# Side-chain swaps in a minibinder against a bacterial BetI-type repressor

The target was a bacterial BetI-type transcriptional repressor C-terminal domain-containing protein.

Target sequence: MHRARKRIEGLDRGLPDLEYAQAVAEEVLPLDAERRIEMEVWLALSVGSLNDRELQNMCATSDQALQRLCVRLVERLHYGAVGGGKEASAELEARRLHALLDGLALQLIRQTAESPATWACEVVRAHLRGLLTN

Starting binder sequence: SREEALRILREILAAAREHIKYSTPAGGYQEERDAARASGDTATAAELQAILDELDPPVQRPKKKVAALVKEYAALDV

This is the structural model for those sequences.
């Protein structure tokens, strides 16, 4: 999670809200060799955590960081929405985005590394666009 | 560097898989030990505890390796 945070910090924060949110989401998806191995590590640690409290705590820390990231993305998209942002259900929408990213990551890992991943980016964009239109 | 990041990630993955190899059977023995204790079978519980004690180093060593390598990975420059 730390290196993904550094990659995100390097993104142009002046991008339009949808483009920025999509770029952030793509940094945590297994879309290149490094990100793919990061996700494989996370999956292996998650399996190990079923029988190990220390690994469970490590996984929980990573999950909490991703949840906080999802909260920030939802808040940014709601702030930029036509008619102003909506405060209600921001936490629920952040959990929904988090679940979506985890599900996409799992599906991508089950493909071969050579398989196109553009479908997952399209799913993310469609979801984020929906948040923007609120 | 990118090559250094990939090397560390592969080491973490190998260590995580090694941990699972030993922690999974340890979980099974732990359940059996707990059941033996609950039924008052202290001899069986003691035998299972001895097995668990022997499994502890190969469970803990790769886990400690994961923790150390994760810190090393996080410290790499982008």
């Amino acid at each position: 999670m730390h290196r993904a945070r550094k990659r995100i910090e390097g993104l142009d924060r002046g991008l339009p809200d949808l483009e920025y949110a999509q770029a952030v989401a793509e940094e945590v998806l297994p879309l290149d060799a490094e990100r793919r191995i990061e996700m494989e590590v996370w999956l292996a640690l998650s399996v190990g955590s079923l029988n190990d409290r220390e690994l469970q705590n490590m996984c929980a820390t990573s999950d909490q960081a991703l949840q906080r990231l999802c909260v920030r993305l939802v808040e940014r998209l709601h702030y930029g929405a036509v008619g102003g942002g909506k405060e209600a259900s921001a936490e629920l929408e952040a959990r929904r985005l988090h679940a979506l990213l985890d599900g996409l990551a799992l599906q991508l890992i089950r493909q071969t590394a050579e398989s196109p991943a553009t479908w997952a980016c399209e799913v993310v964009r469609a979801h984020l666009r929906g948040l923007l239109t609120n | 560097s990118r090559e250094e990041a990939l090397r560390i990630l592969r080491e973490i993955l190998a260590a995580a898989r090694e941990h699972i190899k030993y922690s999974t059977p340890a979980g099974g023995y732990q359940e059996e030990r707990d059941a033996a204790r609950a039924s008052g079978d202290t001899a069986t519980a003691a035998e299972l505890q001895a097995i668990l004690d022997e499994l502890d180093p190969p469970v803990q060593r790769p886990k400690k390796k994961v923790a150390a390598l994760v810190k090393e990975y996080a410290a790499l420059d982008v």

All structures and binding changes described here were predicted by computation, and none was measured.

1. The first candidate, I20L+Y73M, changed both binder helices. In the starting design, which served as the baseline, I20 on helix 1 rested against target A44 and V47, while Y73 on helix 2 hydrogen-bonded to target R3, E34 and E38. Predicted affinity was far lower, and no reliable complex emerged. Methionine lacks tyrosine's ring and hydroxyl, and leucine branches differently from isoleucine, so either swap could have spoiled the fit.

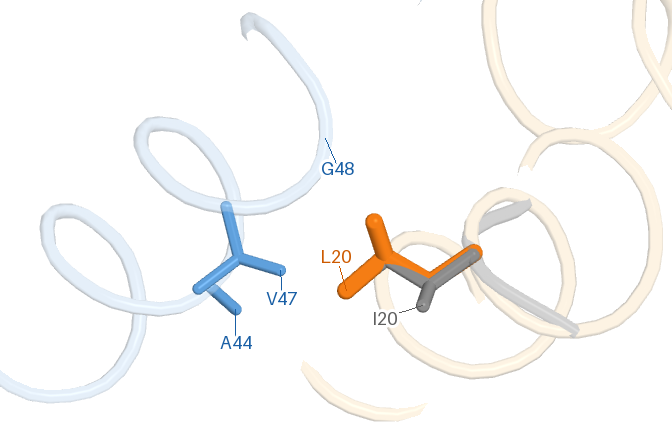
I20L overlaid on the baseline pose near target A44, V47 and G48, with the old side chain gray, the new one orange and target residues blue. These views use one predicted model apiece and draw its polar contacts as dashes; the text goes by what most predictions agree on, which may be fewer bonds.

2. R10V+Q60R replaced a helix 1 arginine that lay against target I37 and a helix 2 glutamine with no consistent partner. The pair was expected to hurt, and the binder's placement became uncertain. Arginine has a long hydrocarbon stem beneath its charge, which may have reached I37 more easily than a short valine could.

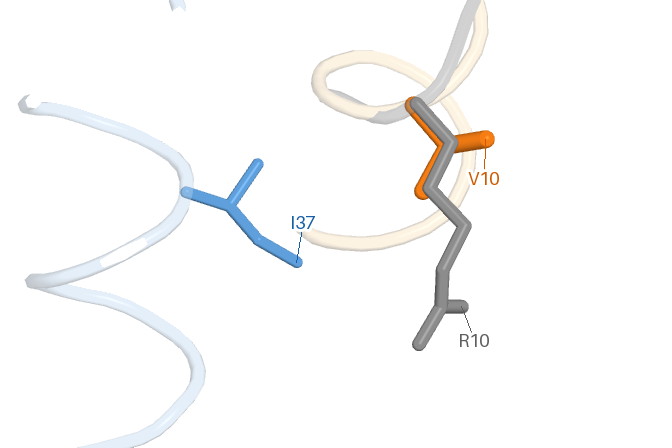
R10V beside target I37.

3. R10N+A67S varied the same neighbor of target I37, along with helix 2 residue A67, which grazed target M58. Predicted affinity was lower, with no dependable pose to inspect. Both swaps put small polar groups beside nonpolar target side chains, a plausible mismatch, although their effects could not be separated.

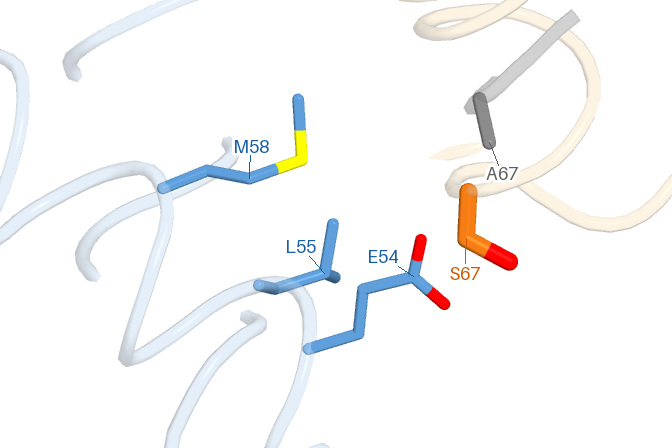
A67S near target E54, L55 and M58.

4. D77W+V78S altered the binder's C-terminal tail, where D77 brushed target R3 and V78 brushed target R3 and K6. These swaps were expected to hurt. The complex could not be modelled with confidence, and such faint original contacts did not explain the loss.

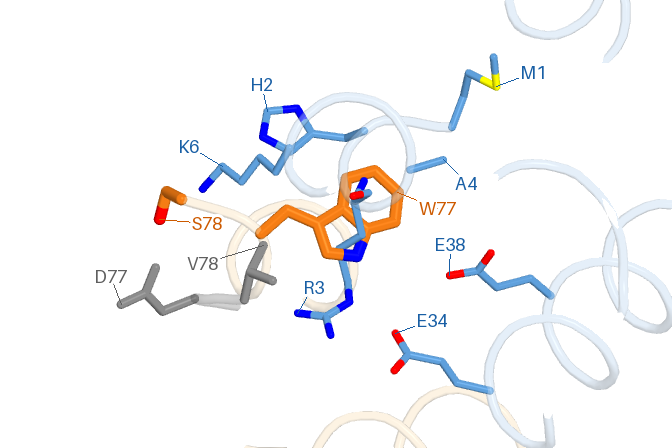
D77W+V78S overlaid on the baseline pose, with target residues including H2, R3 and K6.

5. I12L+V66F changed two hydrophobic contacts: I12 on helix 1 met target V41, and V66 on helix 2 met target L45. Predicted affinity came out lower, and the binding geometry was unresolved. Phenylalanine is much larger than valine and may have crowded its surroundings, though this candidate alone could not clear the leucine.

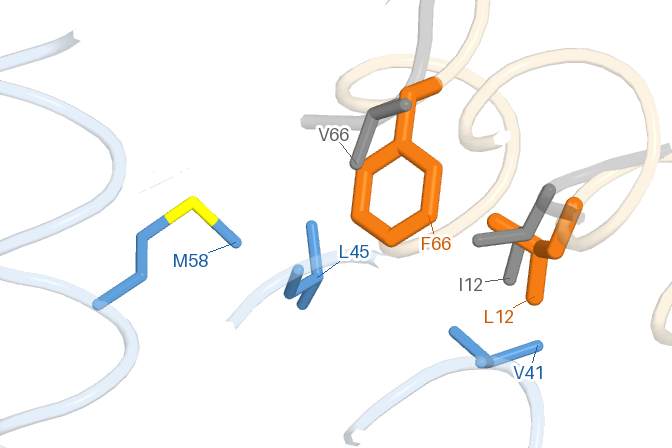
I12L+V66F with target V41, L45 and M58.

6. I12L+Q60R recombined earlier swaps, one at the contact with target V41 and one at a position without a steady partner. Predicted affinity was about the same, so the baseline stayed. Binder L12 still met V41, R60 remained unengaged, and binder A16 gained a contact with target L45. Since these swaps were tolerated together, R10V and V66F became the likelier causes of the losses in candidates 2 and 5.

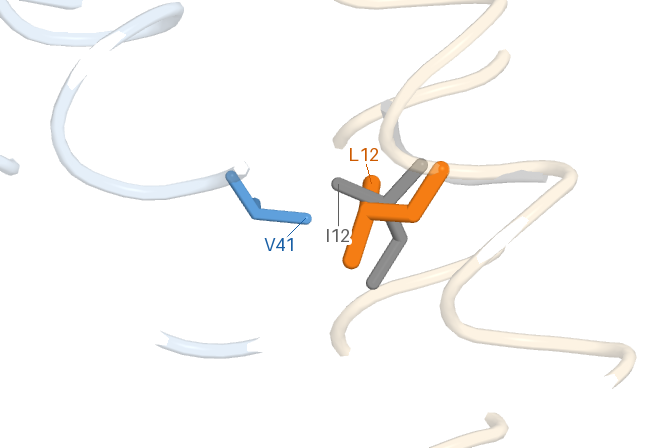
I12L beside target V41.

7. L6Y+A67W introduced aromatic rings at helix 1 residue L6, which leaned on target E34, and at A67, on the edge of target M58. The combination was expected to hurt and gave no trustworthy pose. One or both rings may have been too bulky for the available space.

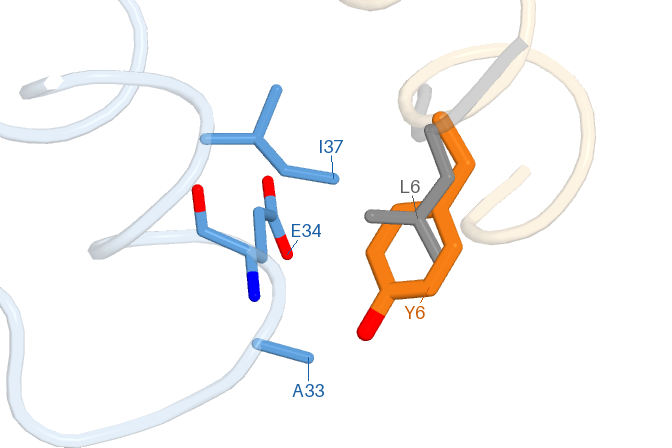
L6Y near target A33, E34 and I37.

8. L13K+S23N lay entirely on helix 1, where L13 sat against target E40 and V41 and S23 just reached target N51. Predicted affinity was lower, and the binder found no well-defined placement. A lysine near E40 might look attractive, but any charge pairing may have been outweighed by poorer hydrophobic cover for V41. The share due to S23N was unknown.

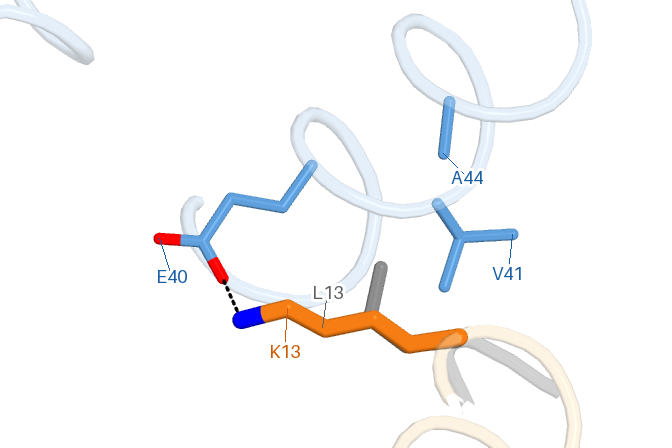
L13K near target E40, V41 and A44.

9. I12H+V78A changed the binder isoleucine on target V41 and the tail valine that skimmed target R3 and K6. This candidate was expected to hurt greatly, and its pose was unreliable. Leucine had been tolerated at position 12, so a polar ring against V41 was a reasonable suspect. However, V78 had also been replaced in candidate 4, and a contribution from the tail remained possible.

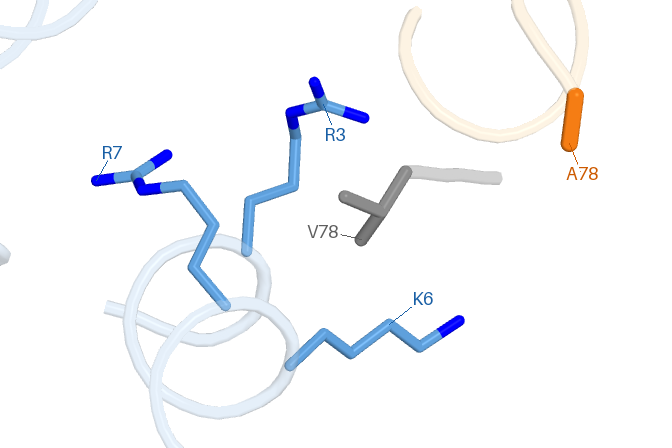
V78A overlaid on the baseline pose near target R3, K6 and R7.

10. G27Y+A74Q enlarged two small residues: G27 on helix 1, which scarcely reached target N51, and A74 on helix 2, which touched target H2. Predicted affinity was essentially unchanged, and neither swap was kept. The tyrosine lay against N51, and the glutamine preserved the H2 contact. These sites apparently had room for larger groups without rewarding them.

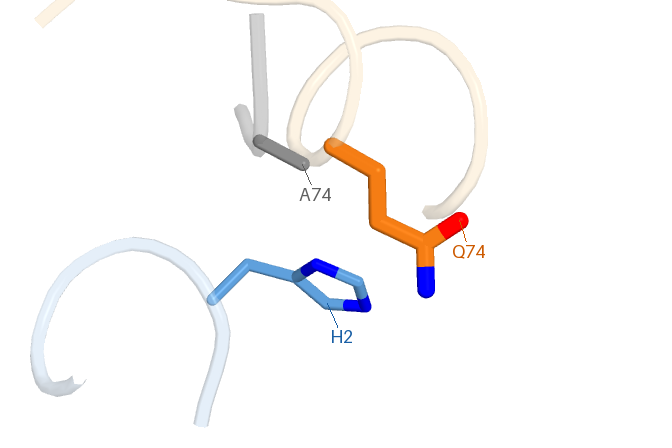
A74Q beside target H2.

11. L9A was a single swap on helix 1, shortening a leucine that nestled against target I37 and E38. Predicted affinity was lower, and no convincing complex was obtained. Here the loss could be assigned to one position. Alanine suits a helix well, so the likely cause was the missing hydrophobic surface, which a lone methyl group could not replace.

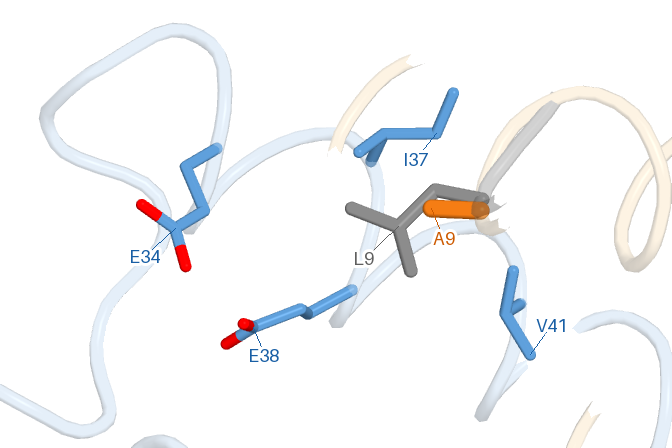
L9A among target E34, I37, E38 and V41.

12. A67L, also made alone, lengthened the helix 2 alanine that had only grazed target M58. It was expected to help and was carried into a new baseline. Leucine packed against target E54 and M58, and binder L76 gained a backbone hydrogen bond with target K6, although binder H19 and K63 lost touch with target L55. A medium-sized nonpolar group probably filled space that alanine left open. That reading also fitted the paired swaps tried earlier, with serine too small and polar and tryptophan too large.

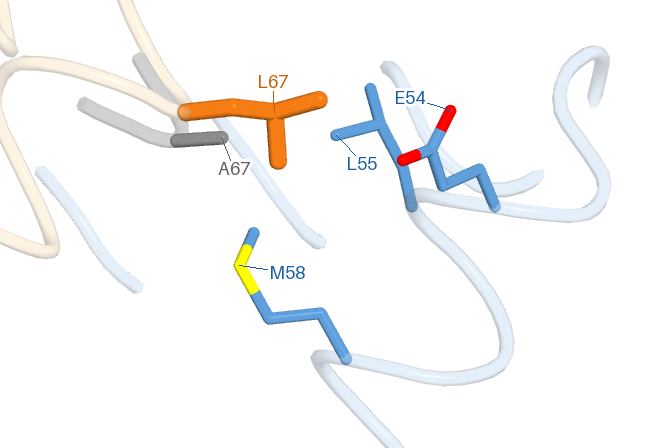
A67L near target E54, L55 and M58.

13. T24Y+Y73Q changed a helix 1 threonine with no regular target contact and the tyrosine that, in this baseline, rested on target R3 and hydrogen-bonded to target E38. Predicted affinity was lower. Y24 found no partner, and Q73 hardly reached R3. The backbone bond from binder L76 disappeared, while binder R2 came close to the similarly charged target R3. Removing the ring at position 73 may have unsettled this end of the interface.

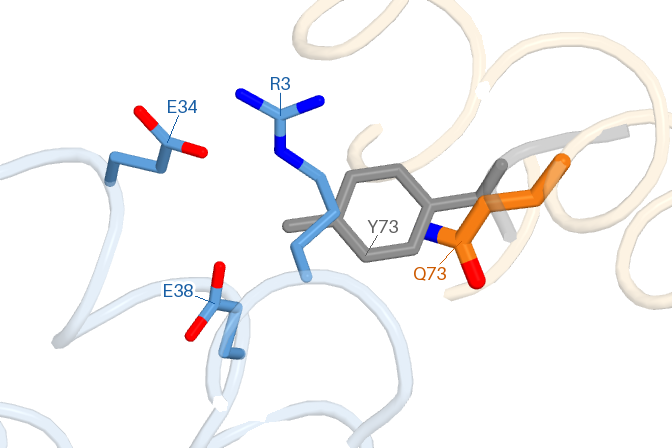
Y73Q near target R3, E34 and E38.

14. H19F+V59I replaced a helix 1 histidine, now lying against target G48, and a helix 2 valine without a steady contact. The pair was expected neither to help nor to hurt, and it was not retained. F19 touched target G48, D52 and L55, while I59 stayed unengaged. As in candidate 10, broader contact did not by itself raise predicted affinity.

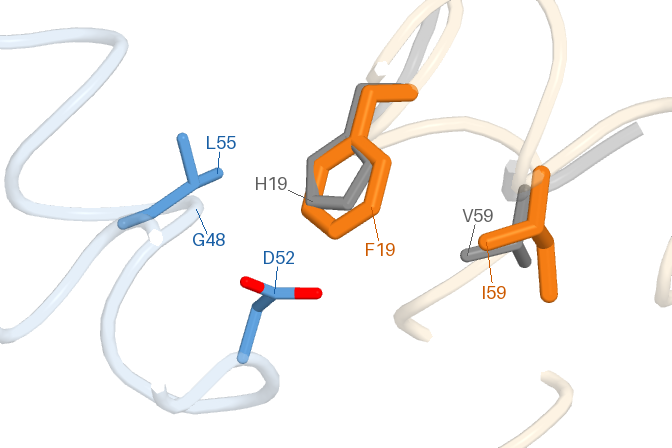
H19F+V59I with target G48, D52 and L55.

15. L13R+Y73E placed charges where binder L13 covered target E40 and V41 and where Y73 engaged target R3 and E38. Predicted affinity was much lower, and the binder could not be placed reliably. Arginine may have shared lysine's difficulty beside V41, while glutamate removed the ring and could have been repelled by target E34 and E38. Either swap might have dominated.

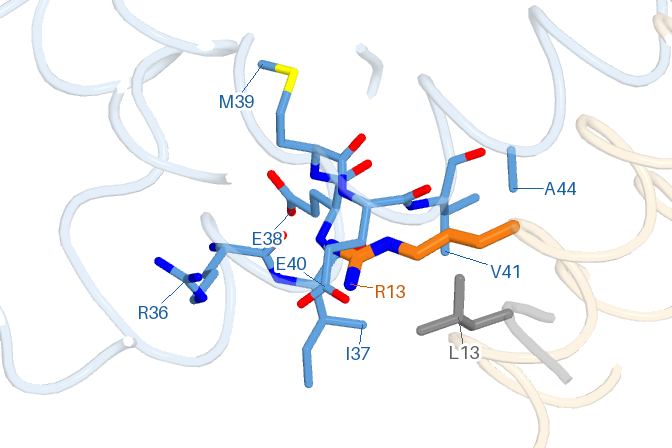
L13R overlaid on the baseline pose, with target residues including I37, E40, V41 and A44.

16. L6I+A16L reshaped the helix 1 leucine on target E34 and extended an alanine on the same helix that lightly touched target A44 and L45. Predicted affinity was higher, and both swaps joined the baseline. I6 contacted target A33, E34 and I37, and L16 settled onto A44 and L45. Binder I20 took over the target G48 contact from H19, the tail engaged target R3 and K6, and binder L67 lost target E54. Fuller hydrophobic packing probably explained the gain, though neither swap was tested alone.

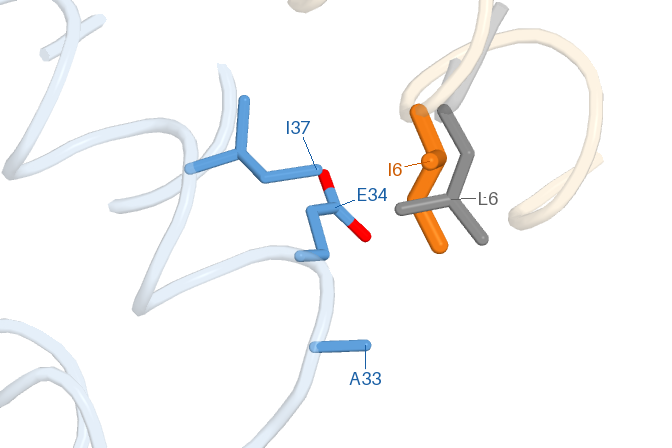
L6I near target A33, E34 and I37.

17. E31R+V70F reversed the charge of a helix 1 residue with no stable partner and enlarged a helix 2 valine that touched target M58. The pair was expected to help, and this candidate became the baseline. R31 hydrogen-bonded to target N51, and F70 spanned target V41 and M58. Binder R2 formed a salt bridge with target E34 and L67 regained target E54, while Y73 lost its hydrogen bonds to target E34 and E38. The new polar contact, the wider nonpolar cover or both apparently outweighed that loss.

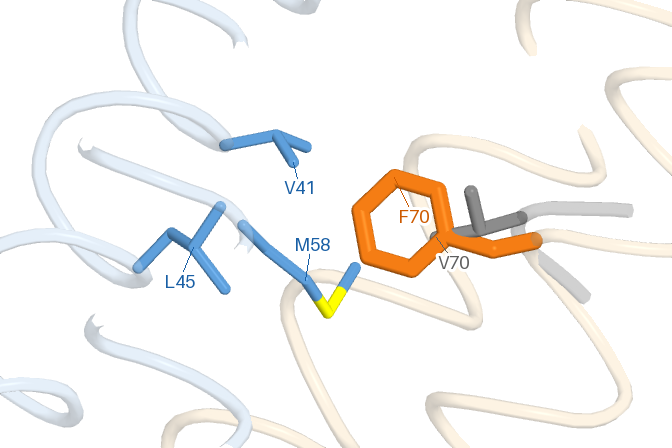
V70F among target V41, L45 and M58.

18. R10K+L16R exchanged the binder arginine on target I37 and the leucine on target A44 and L45. Predicted affinity was far lower. K10 kept the I37 contact, and R16 still lay against A44 and L45 while hydrogen-bonding to the target backbone at A44, L45 and V47. Binder R2 lost its salt bridge, and I20 lost target V47. The likelier culprit was L16R, because stripping water from a charged group can cost more than new hydrogen bonds repay.

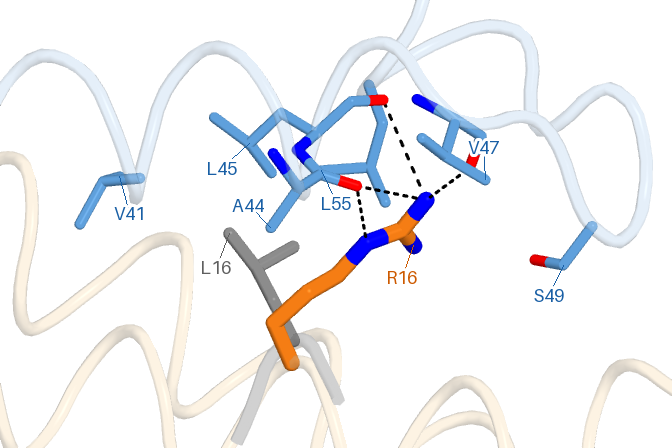
L16R with target residues including V41, A44, L45 and V47.

19. L16Y changed only the leucine facing target A44 and L45. It was expected to hurt severely. Tyrosine touched both residues as well as target G48 and L55, and it hydrogen-bonded to the target backbone at A44, G48 and S49, but binder I20 again lost target V47. Like arginine, tyrosine was probably too long and too polar at its tip for this patch, disturbing the neighboring packing despite its added contacts.

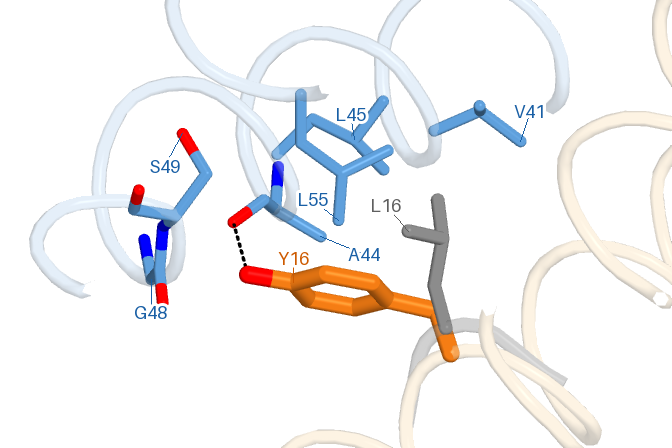
L16Y with target residues including A44, L45, G48, S49 and L55.

The best design was candidate 17, which carried L6I+A16L+E31R+A67L+V70F. Its predicted affinity was far higher than that of the starting binder, and its interface was modelled with confidence.

Final binder sequence: SREEAIRILREILAALREHIKYSTPAGGYQRERDAARASGDTATAAELQAILDELDPPVQRPKKKVLALFKEYAALDV

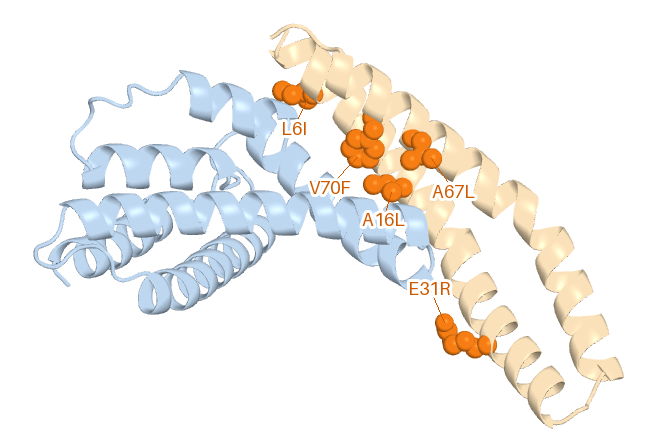
The final complex, with the target pale blue, the binder pale orange and side chains that differ from the start as orange spheres.

The predictions favored an aliphatic stripe along binder helix 1, with I6, L9, I12, L13, L16 and I20 covering target I37, V41, A44, L45 and V47, and the stem of R10 alongside. On helix 2 they favored leucine at 67 against target M58 and tyrosine at 73 against target R3. Phenylalanine at 70, bridging target V41 and M58, was favored jointly with arginine at 31, which reached target N51. Binder R2 and K63 flanked this core with salt bridges, the former to target E34 and the latter to target D52 and E54.

The clearest things to avoid, on the evidence of single swaps, were alanine at binder position 9 and tyrosine at 16. Paired swaps also argued against polar or charged groups at 12, 13 and 16, short side chains at 10, a large ring at 66 and replacing Y73, and more tentatively against rings at 6 or 67. Overall, the predictions favored nonpolar side chains sized to fit the center of the site, with charges kept around its rim.